# Side-chain replacements in a nanobody designed against a Liquorilactobacillus FeS cluster biogenesis protein

The starting design was a 119-residue nanobody, modelled with all three CDR loops and part of its framework against an FeS cluster biogenesis domain-containing protein from Liquorilactobacillus. All structures and outcomes were computed, and none was confirmed by experiment.

Target sequence: MFLKITPAVQKRLNKYLKQPALKVLLNFDDGVGLYSRVQATCSLEVNFNLIIVNSSADLTDFDSQVNTSMGSFLIKGYSKEFLDEKNRLFLTKFGSLCLTGDRTGLIANNLPIIDLSQTTEKPKIGLEPIDEIAN

Starting design: DVQLVESGGGLVQAGGSLRLSCAASGFTFSRYSMYWGRQAPGKGREWVSLINPNGRHTAYAKSVKGRFTISRDNAKNTLYLQMNNLKPEDTALYYCARPQPRRGNLLLWGQGTQVTVSS

Modelled complex:
């Protein structure tokens, strides 16, 4: 299983991945764990997002990884079912993040990038999601 | 064919209890997070509860926490919702759901079972 990160997305992520203490979560936001928006919004929107975390993060639910063109991203292992063998993360012409698979096509659109790199407290379950400005 | 079939709804007095079941077929039930949602007359659909694939992580809407318990039996491909201390506000069509991997942020819903709580 592989995730290709296009050059445009790499430019957005490089500042984080140059810092060895930071990790990228490919988060299936299904309501499970401390980083879920589903519980806070009650909107039943189940989607993928990207979360940048530091060494203080609680990674209990992120028990697997996906190899990418920028190294490994952490993932909830059961969410790999929604990915293909070859996947692609890219920006649309409107600047939105899209995730596609070679068999599935569109897996997710409008993926937010959530920057928790400076956070020293872990979010509680049901807290309002963090700013999604880096889409 | 993926199917989710809810049962166990009915008429119950306030303060009473019901246990809902959701029979799953046509997919590997044990690999999916599962959800309960509900829709009261004239209102939008709201999230009630979720459970992760192995059943070790659960979560509840604030309005039902402490009264409702989600569970699953992966050997029987069945999702449950134990509802205690029912209130008239809990009157709704209740349905289970799973994620749809090819639709992004959409859920696949069952057809629902009616719960009516009388005062």

Residues are numbered sequentially along each chain, not by an antibody scheme. In the binder's CDR1, Arg31 and Tyr32 engaged target Glu81, while Ser33 and Tyr35 hydrogen-bonded to target Asp30. CDR2 lay against target Gly31, Val32, Gln39 and Tyr78. CDR3 reached target Phe28, Val46, Phe82 and the backbone of Ile107, and framework side chains gathered around target Leu44. Each variant was compared with its parent, the best design at that point.

## 1. P99R

Replacing CDR3 Pro99 with arginine was predicted to weaken binding, and the starting design remained the parent. The proline had rested against target Phe28 and Phe82, whereas the variant could not be placed reliably. A long, charged side chain probably suited this aromatic patch poorly.

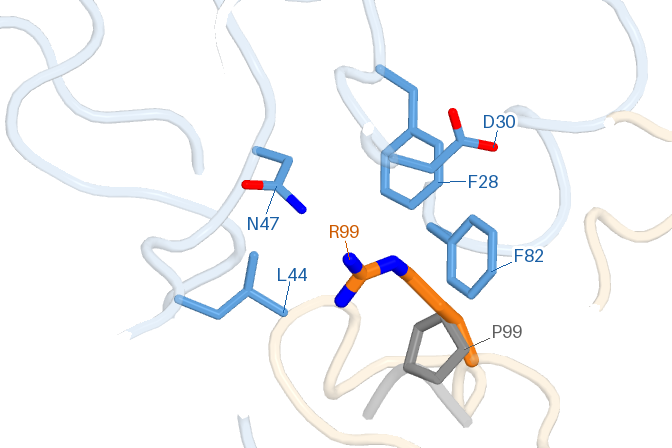
P99R near target Phe28 and Phe82, with the old side chain in gray, the new one in orange and target residues in blue. Each close-up shows one of several predicted models, with close polar atoms joined by dashes; the description keeps to bonds found in a majority of the models.

## 2. G104V

Valine in place of CDR3 Gly104 was expected to enhance affinity, and this variant became the parent. The backbone hydrogen bond to target Ile107 persisted, and the new side chain met target Phe28, Phe48 and Phe82. Covering these rings plausibly outweighed losses elsewhere, including the hydrogen bond from binder Tyr32 to target Glu81.

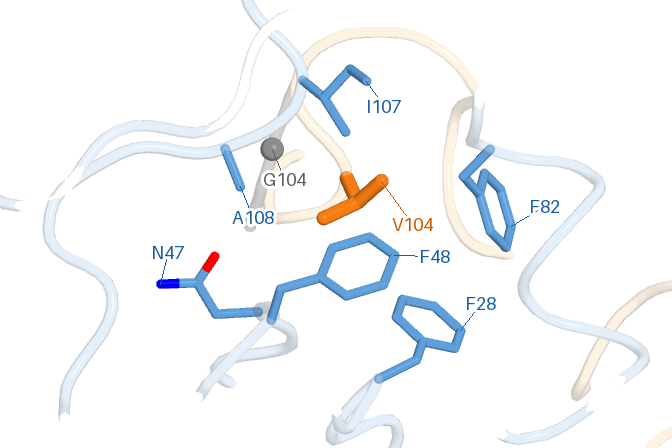
G104V among target Phe28, Phe48, Phe82 and Ile107.

## 3. S33T

The CDR1 variant S33T was predicted to bind more tightly and was carried forward with Val104. Like serine, threonine lay against target Asp30 and hydrogen-bonded to it, so the contacts did not explain the gain. Its added methyl group may have helped hold the hydroxyl in position.

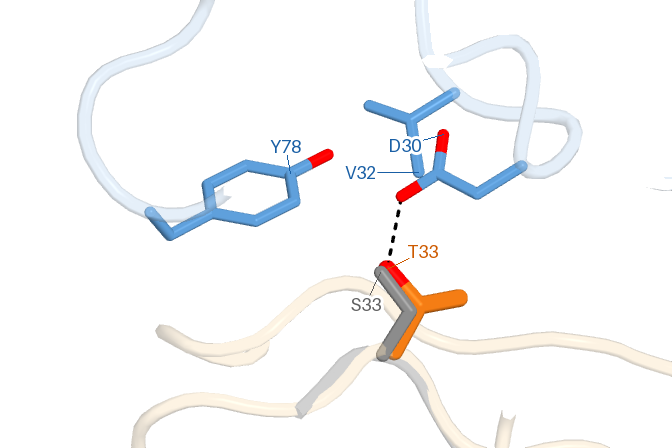
S33T beside target Asp30, Val32 and Tyr78.

## 4. P53K

In CDR2, P53K was predicted to be severely damaging. Binder Pro53 had leaned on target Tyr78, and no dependable binding arrangement emerged with lysine. Proline both restrains a loop and offers a nonpolar surface to aromatic rings, so either property could have mattered.

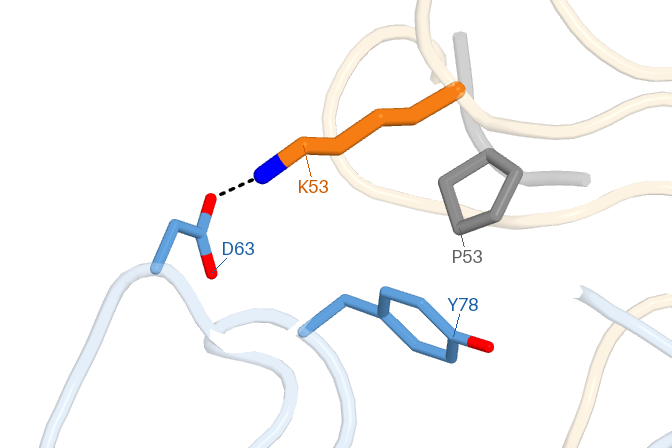
P53K with target Asp63 and Tyr78.

## 5. H57P

Proline at CDR2 position 57 was expected to reduce affinity greatly. Binder His57 had touched target Val32, but proline held no consistent contact and the nanobody shifted on the target. Besides removing the histidine ring, the replacement may have strained the local backbone.

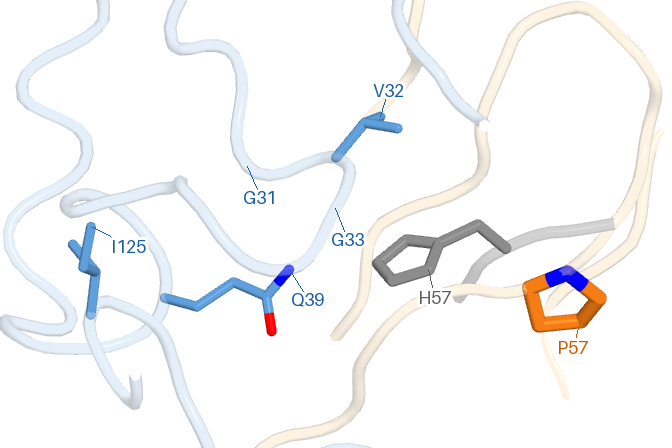
H57P near target Val32, Gly33 and Gln39.

## 6. R102H

The CDR3 replacement R102H was predicted to be tolerated, with no clear gain, and was not kept. Arginine's contact with target Thr104 gave way to a hydrogen bond with the backbone of target Leu106. The nanobody also moved, and its His57 gained a hydrogen bond to target Gln39. New hydrogen bonds alone thus did not ensure a better prediction.

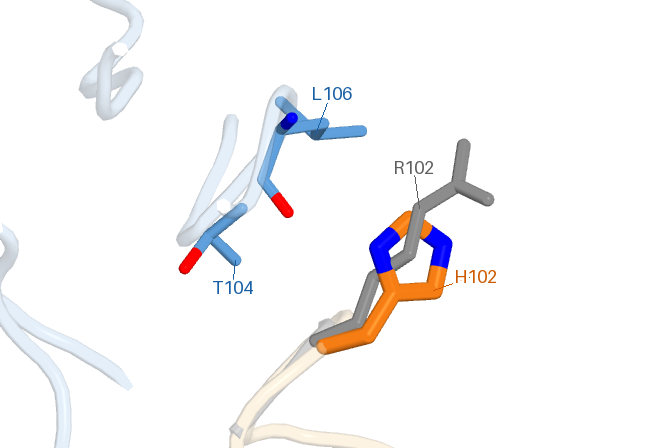
R102H beside target Thr104 and Leu106.

## 7. Y32T

With threonine replacing CDR1 Tyr32, the nanobody was predicted to bind more weakly. In this parent, the tyrosine lay against target Glu81 and Phe82 and again hydrogen-bonded to Glu81. Threonine made no lasting contact, probably because it was too short to reach either residue.

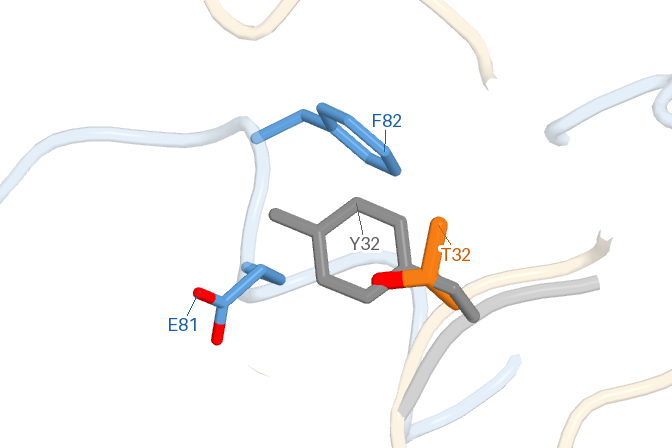
Y32T with target Glu81 and Phe82.

## 8. T33H

Exchanging CDR1 Thr33 for histidine was predicted to weaken binding sharply. Threonine had hydrogen-bonded to target Asp30, while the variant had no well-defined position on the target. Histidine can also form hydrogen bonds, which suggested that its size or geometry was the obstacle.

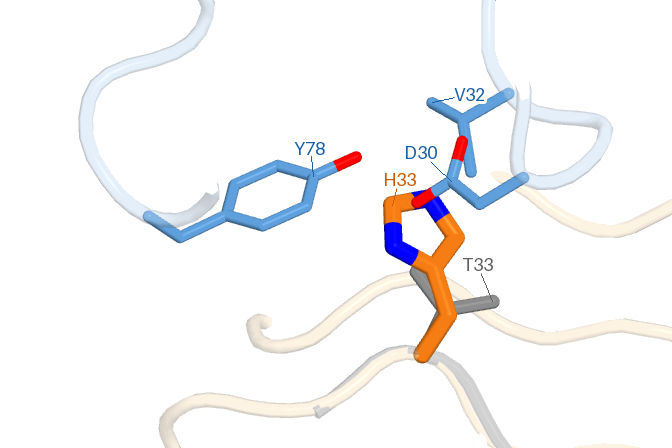
T33H laid onto the parent's pose, near target Asp30, Val32 and Tyr78.

## 9. L107M

Methionine at CDR3 position 107 was predicted to be harmless but no better, so leucine stayed. Binder Leu107 had sat against target Leu44 and Val46, which methionine only grazed. A new contact between binder Pro99 and target Val46 may have offset the looser fit.

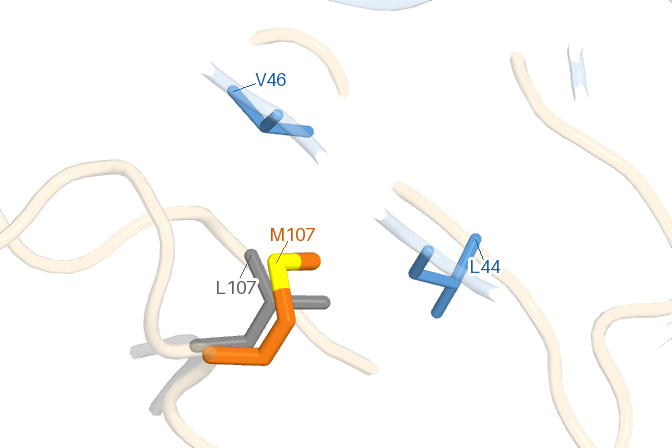
L107M beside target Leu44 and Val46.

## 10. T33F

A large reduction in affinity was expected from T33F in CDR1. The variant yielded no trustworthy model of the complex. Phenylalanine lacks the hydroxyl that had bonded to target Asp30, and its ring probably crowded a site that had accommodated serine and threonine.

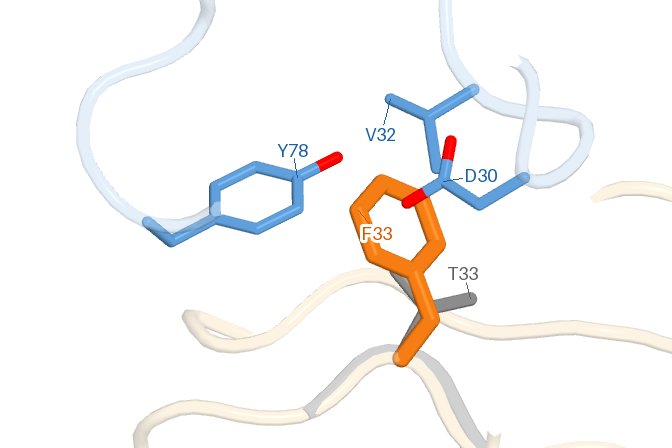
T33F superimposed on the parent's pose, with target Asp30, Val32 and Tyr78.

## 11. N52Y

The CDR2 replacement N52Y was predicted to be very harmful. Binder Asn52 had fitted against target Val32, but with tyrosine the nanobody's placement became uncertain. There may have been too little room for a large ring against this target loop.

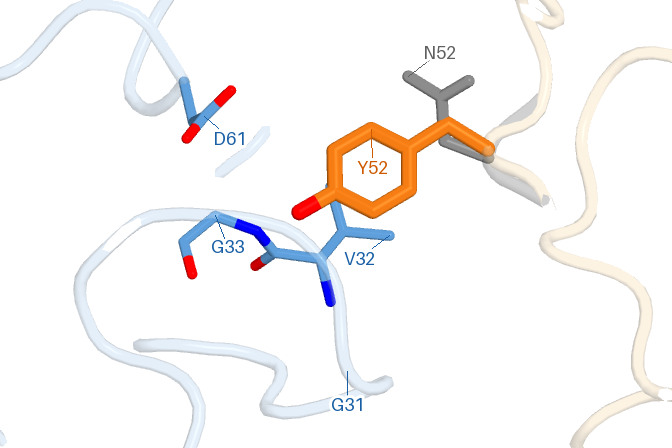
N52Y laid onto the parent's pose, near target Gly31, Val32, Gly33 and Asp61.

## 12. R103M

Predicted binding was essentially unchanged by R103M in CDR3, and the parent was retained. Arginine had only brushed target Leu106 and Ile107. Methionine settled against Leu106 and made a backbone hydrogen bond with Ile107. Such a bond requires no particular side chain, and the closer contact brought no evident benefit.

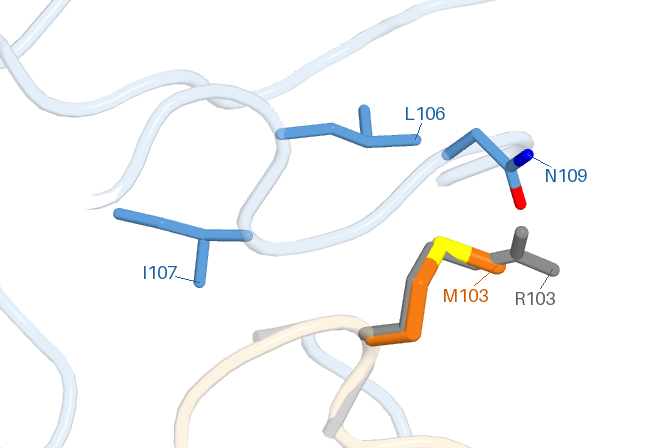
R103M with target Leu106, Ile107 and Asn109.

## 13. Y35L

The variant carrying leucine instead of CDR1 Tyr35 was predicted to bind far more weakly. Tyrosine had hydrogen-bonded to the backbone of target Asp30 while contacting that residue, Leu44 and Val46. The variant could not be positioned with confidence, which suggested that hydrophobicity could not substitute for tyrosine's reach, ring and hydroxyl.

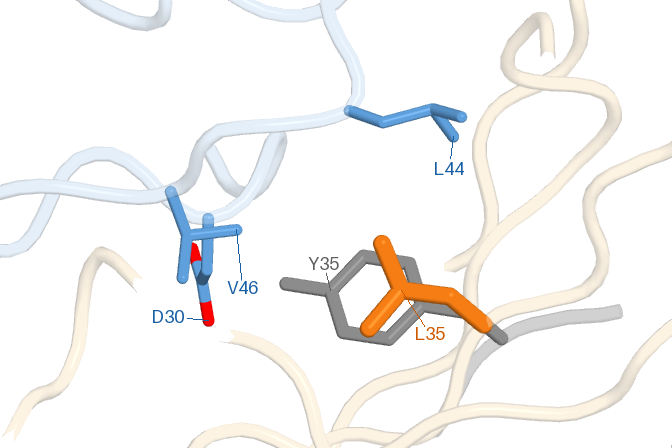
Y35L among target Asp30, Leu44 and Val46.

## 14. R31P

Proline in place of CDR1 Arg31 was predicted to be tolerated, although it offered no advantage and was not adopted. The salt bridge to target Glu81 was replaced by simple packing against the same residue. That charge pair therefore appeared dispensable, at least with proline present.

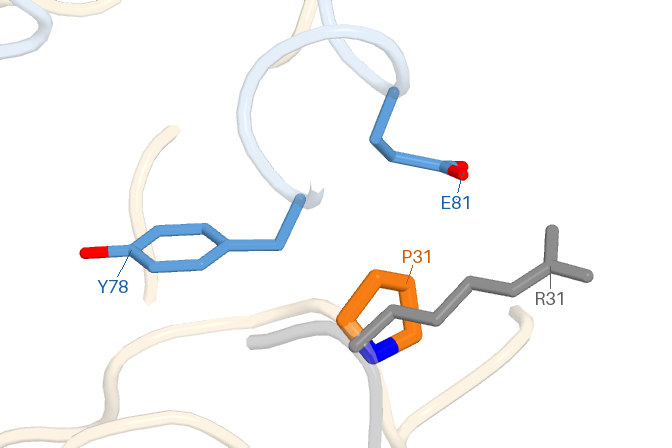
R31P near target Tyr78 and Glu81.

## 15. H57Y

Tyrosine at CDR2 position 57 was predicted to strengthen binding, and it joined Thr33 and Val104 in the new parent. It preserved histidine's contact with target Val32, extended to Gly33 and hydrogen-bonded to that glycine's backbone. Binder Trp47 also regained a contact with target Gln39. The longer aromatic side chain apparently suited a loop where glycine left the backbone accessible.

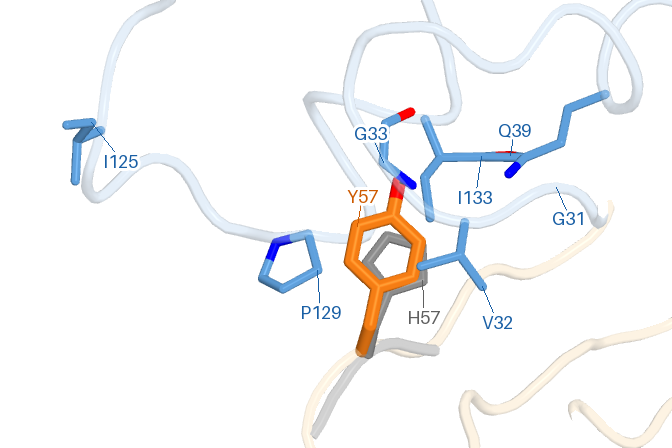
H57Y beside target Val32, Gly33 and Gln39.

## 16. R31W

In CDR1, R31W was expected to reduce affinity, so arginine was kept. Tryptophan lay against target Glu81 without forming the salt bridge. Because proline had given up that bridge harmlessly in the previous parent, the bulk of tryptophan was a likelier cause than the lost charge alone.

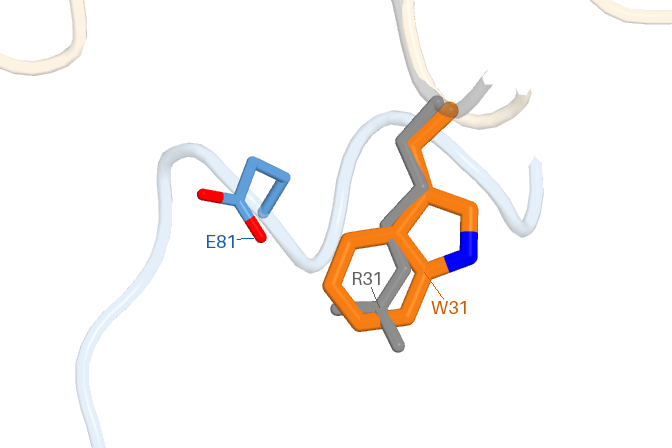
R31W next to target Glu81.

## 17. T33Y

Changing CDR1 Thr33 to tyrosine was predicted to be highly damaging. In place of threonine's hydrogen-bonded fit against target Asp30, no reliable arrangement was found, as with histidine and phenylalanine. A hydroxyl on the ring did not help, supporting the inference that space here was limited.

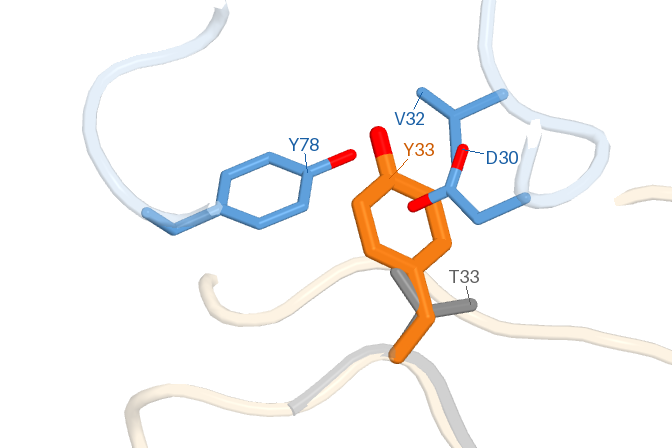
T33Y overlaid on the parent's pose, with target Asp30, Val32 and Tyr78.

## 18. P101M

The CDR3 replacement P101M was predicted to be neutral and was not carried forward. Proline had made only glancing contact with target Phe82, Thr104 and Ile107, whereas methionine pressed against Phe82. Binder Asn105 gained a backbone hydrogen bond with target Val46, but binder Arg103 lost its backbone bonds to target Leu106 and Ile107. These changes may have cancelled out.

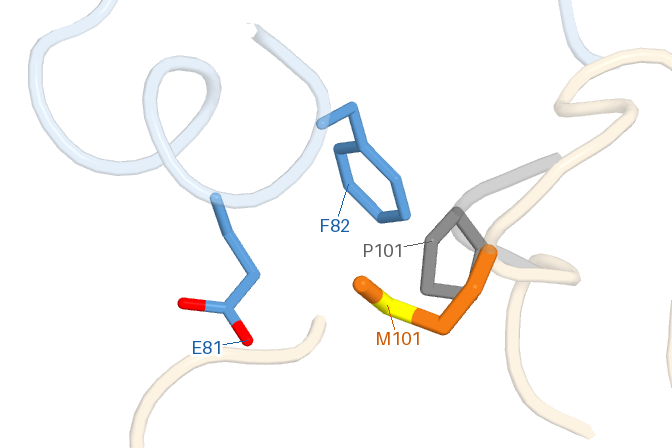
P101M near target Glu81 and Phe82.

## The final design and what the target favored

The best design combined S33T+H57Y+G104V. It was predicted to bind far more tightly than the starting design, and its interface was modelled with confidence.

Final design: DVQLVESGGGLVQAGGSLRLSCAASGFTFSRYTMYWGRQAPGKGREWVSLINPNGRYTAYAKSVKGRFTISRDNAKNTLYLQMNNLKPEDTALYYCARPQPRRVNLLLWGQGTQVTVSS

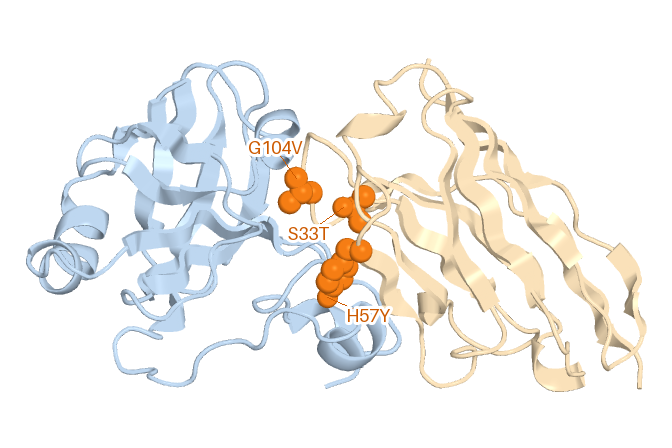
The whole final complex, with the target in pale blue, the binder in pale orange and the side chains that differ from the start as orange spheres.

The predictions favored compact, nonpolar side chains against the target's aromatic patch of Phe28, Phe48 and Phe82, supplied by binder Pro99 and Val104. At target Asp30, they favored a small hydroxyl-bearing residue at binder position 33, preferably threonine, together with Tyr35. Tyrosines that both packed and hydrogen-bonded were also preferred at binder position 32, facing target Glu81 and Phe82, and at position 57, facing target Val32 and Gly33. Binder Asn52 and Pro53 were best left in place against target Val32 and Tyr78, although each was tested with only one alternative.

The replacements to avoid in the binder, according to the predictions, were aromatic rings at position 33, tyrosine at 52, tryptophan at 31, proline at 57, long cationic side chains at 53 and 99, and smaller substitutes for Tyr32 and Tyr35. Binder positions 31, 101, 102, 103 and 107 each accepted a replacement without predicted gain, and appeared to offer the most freedom.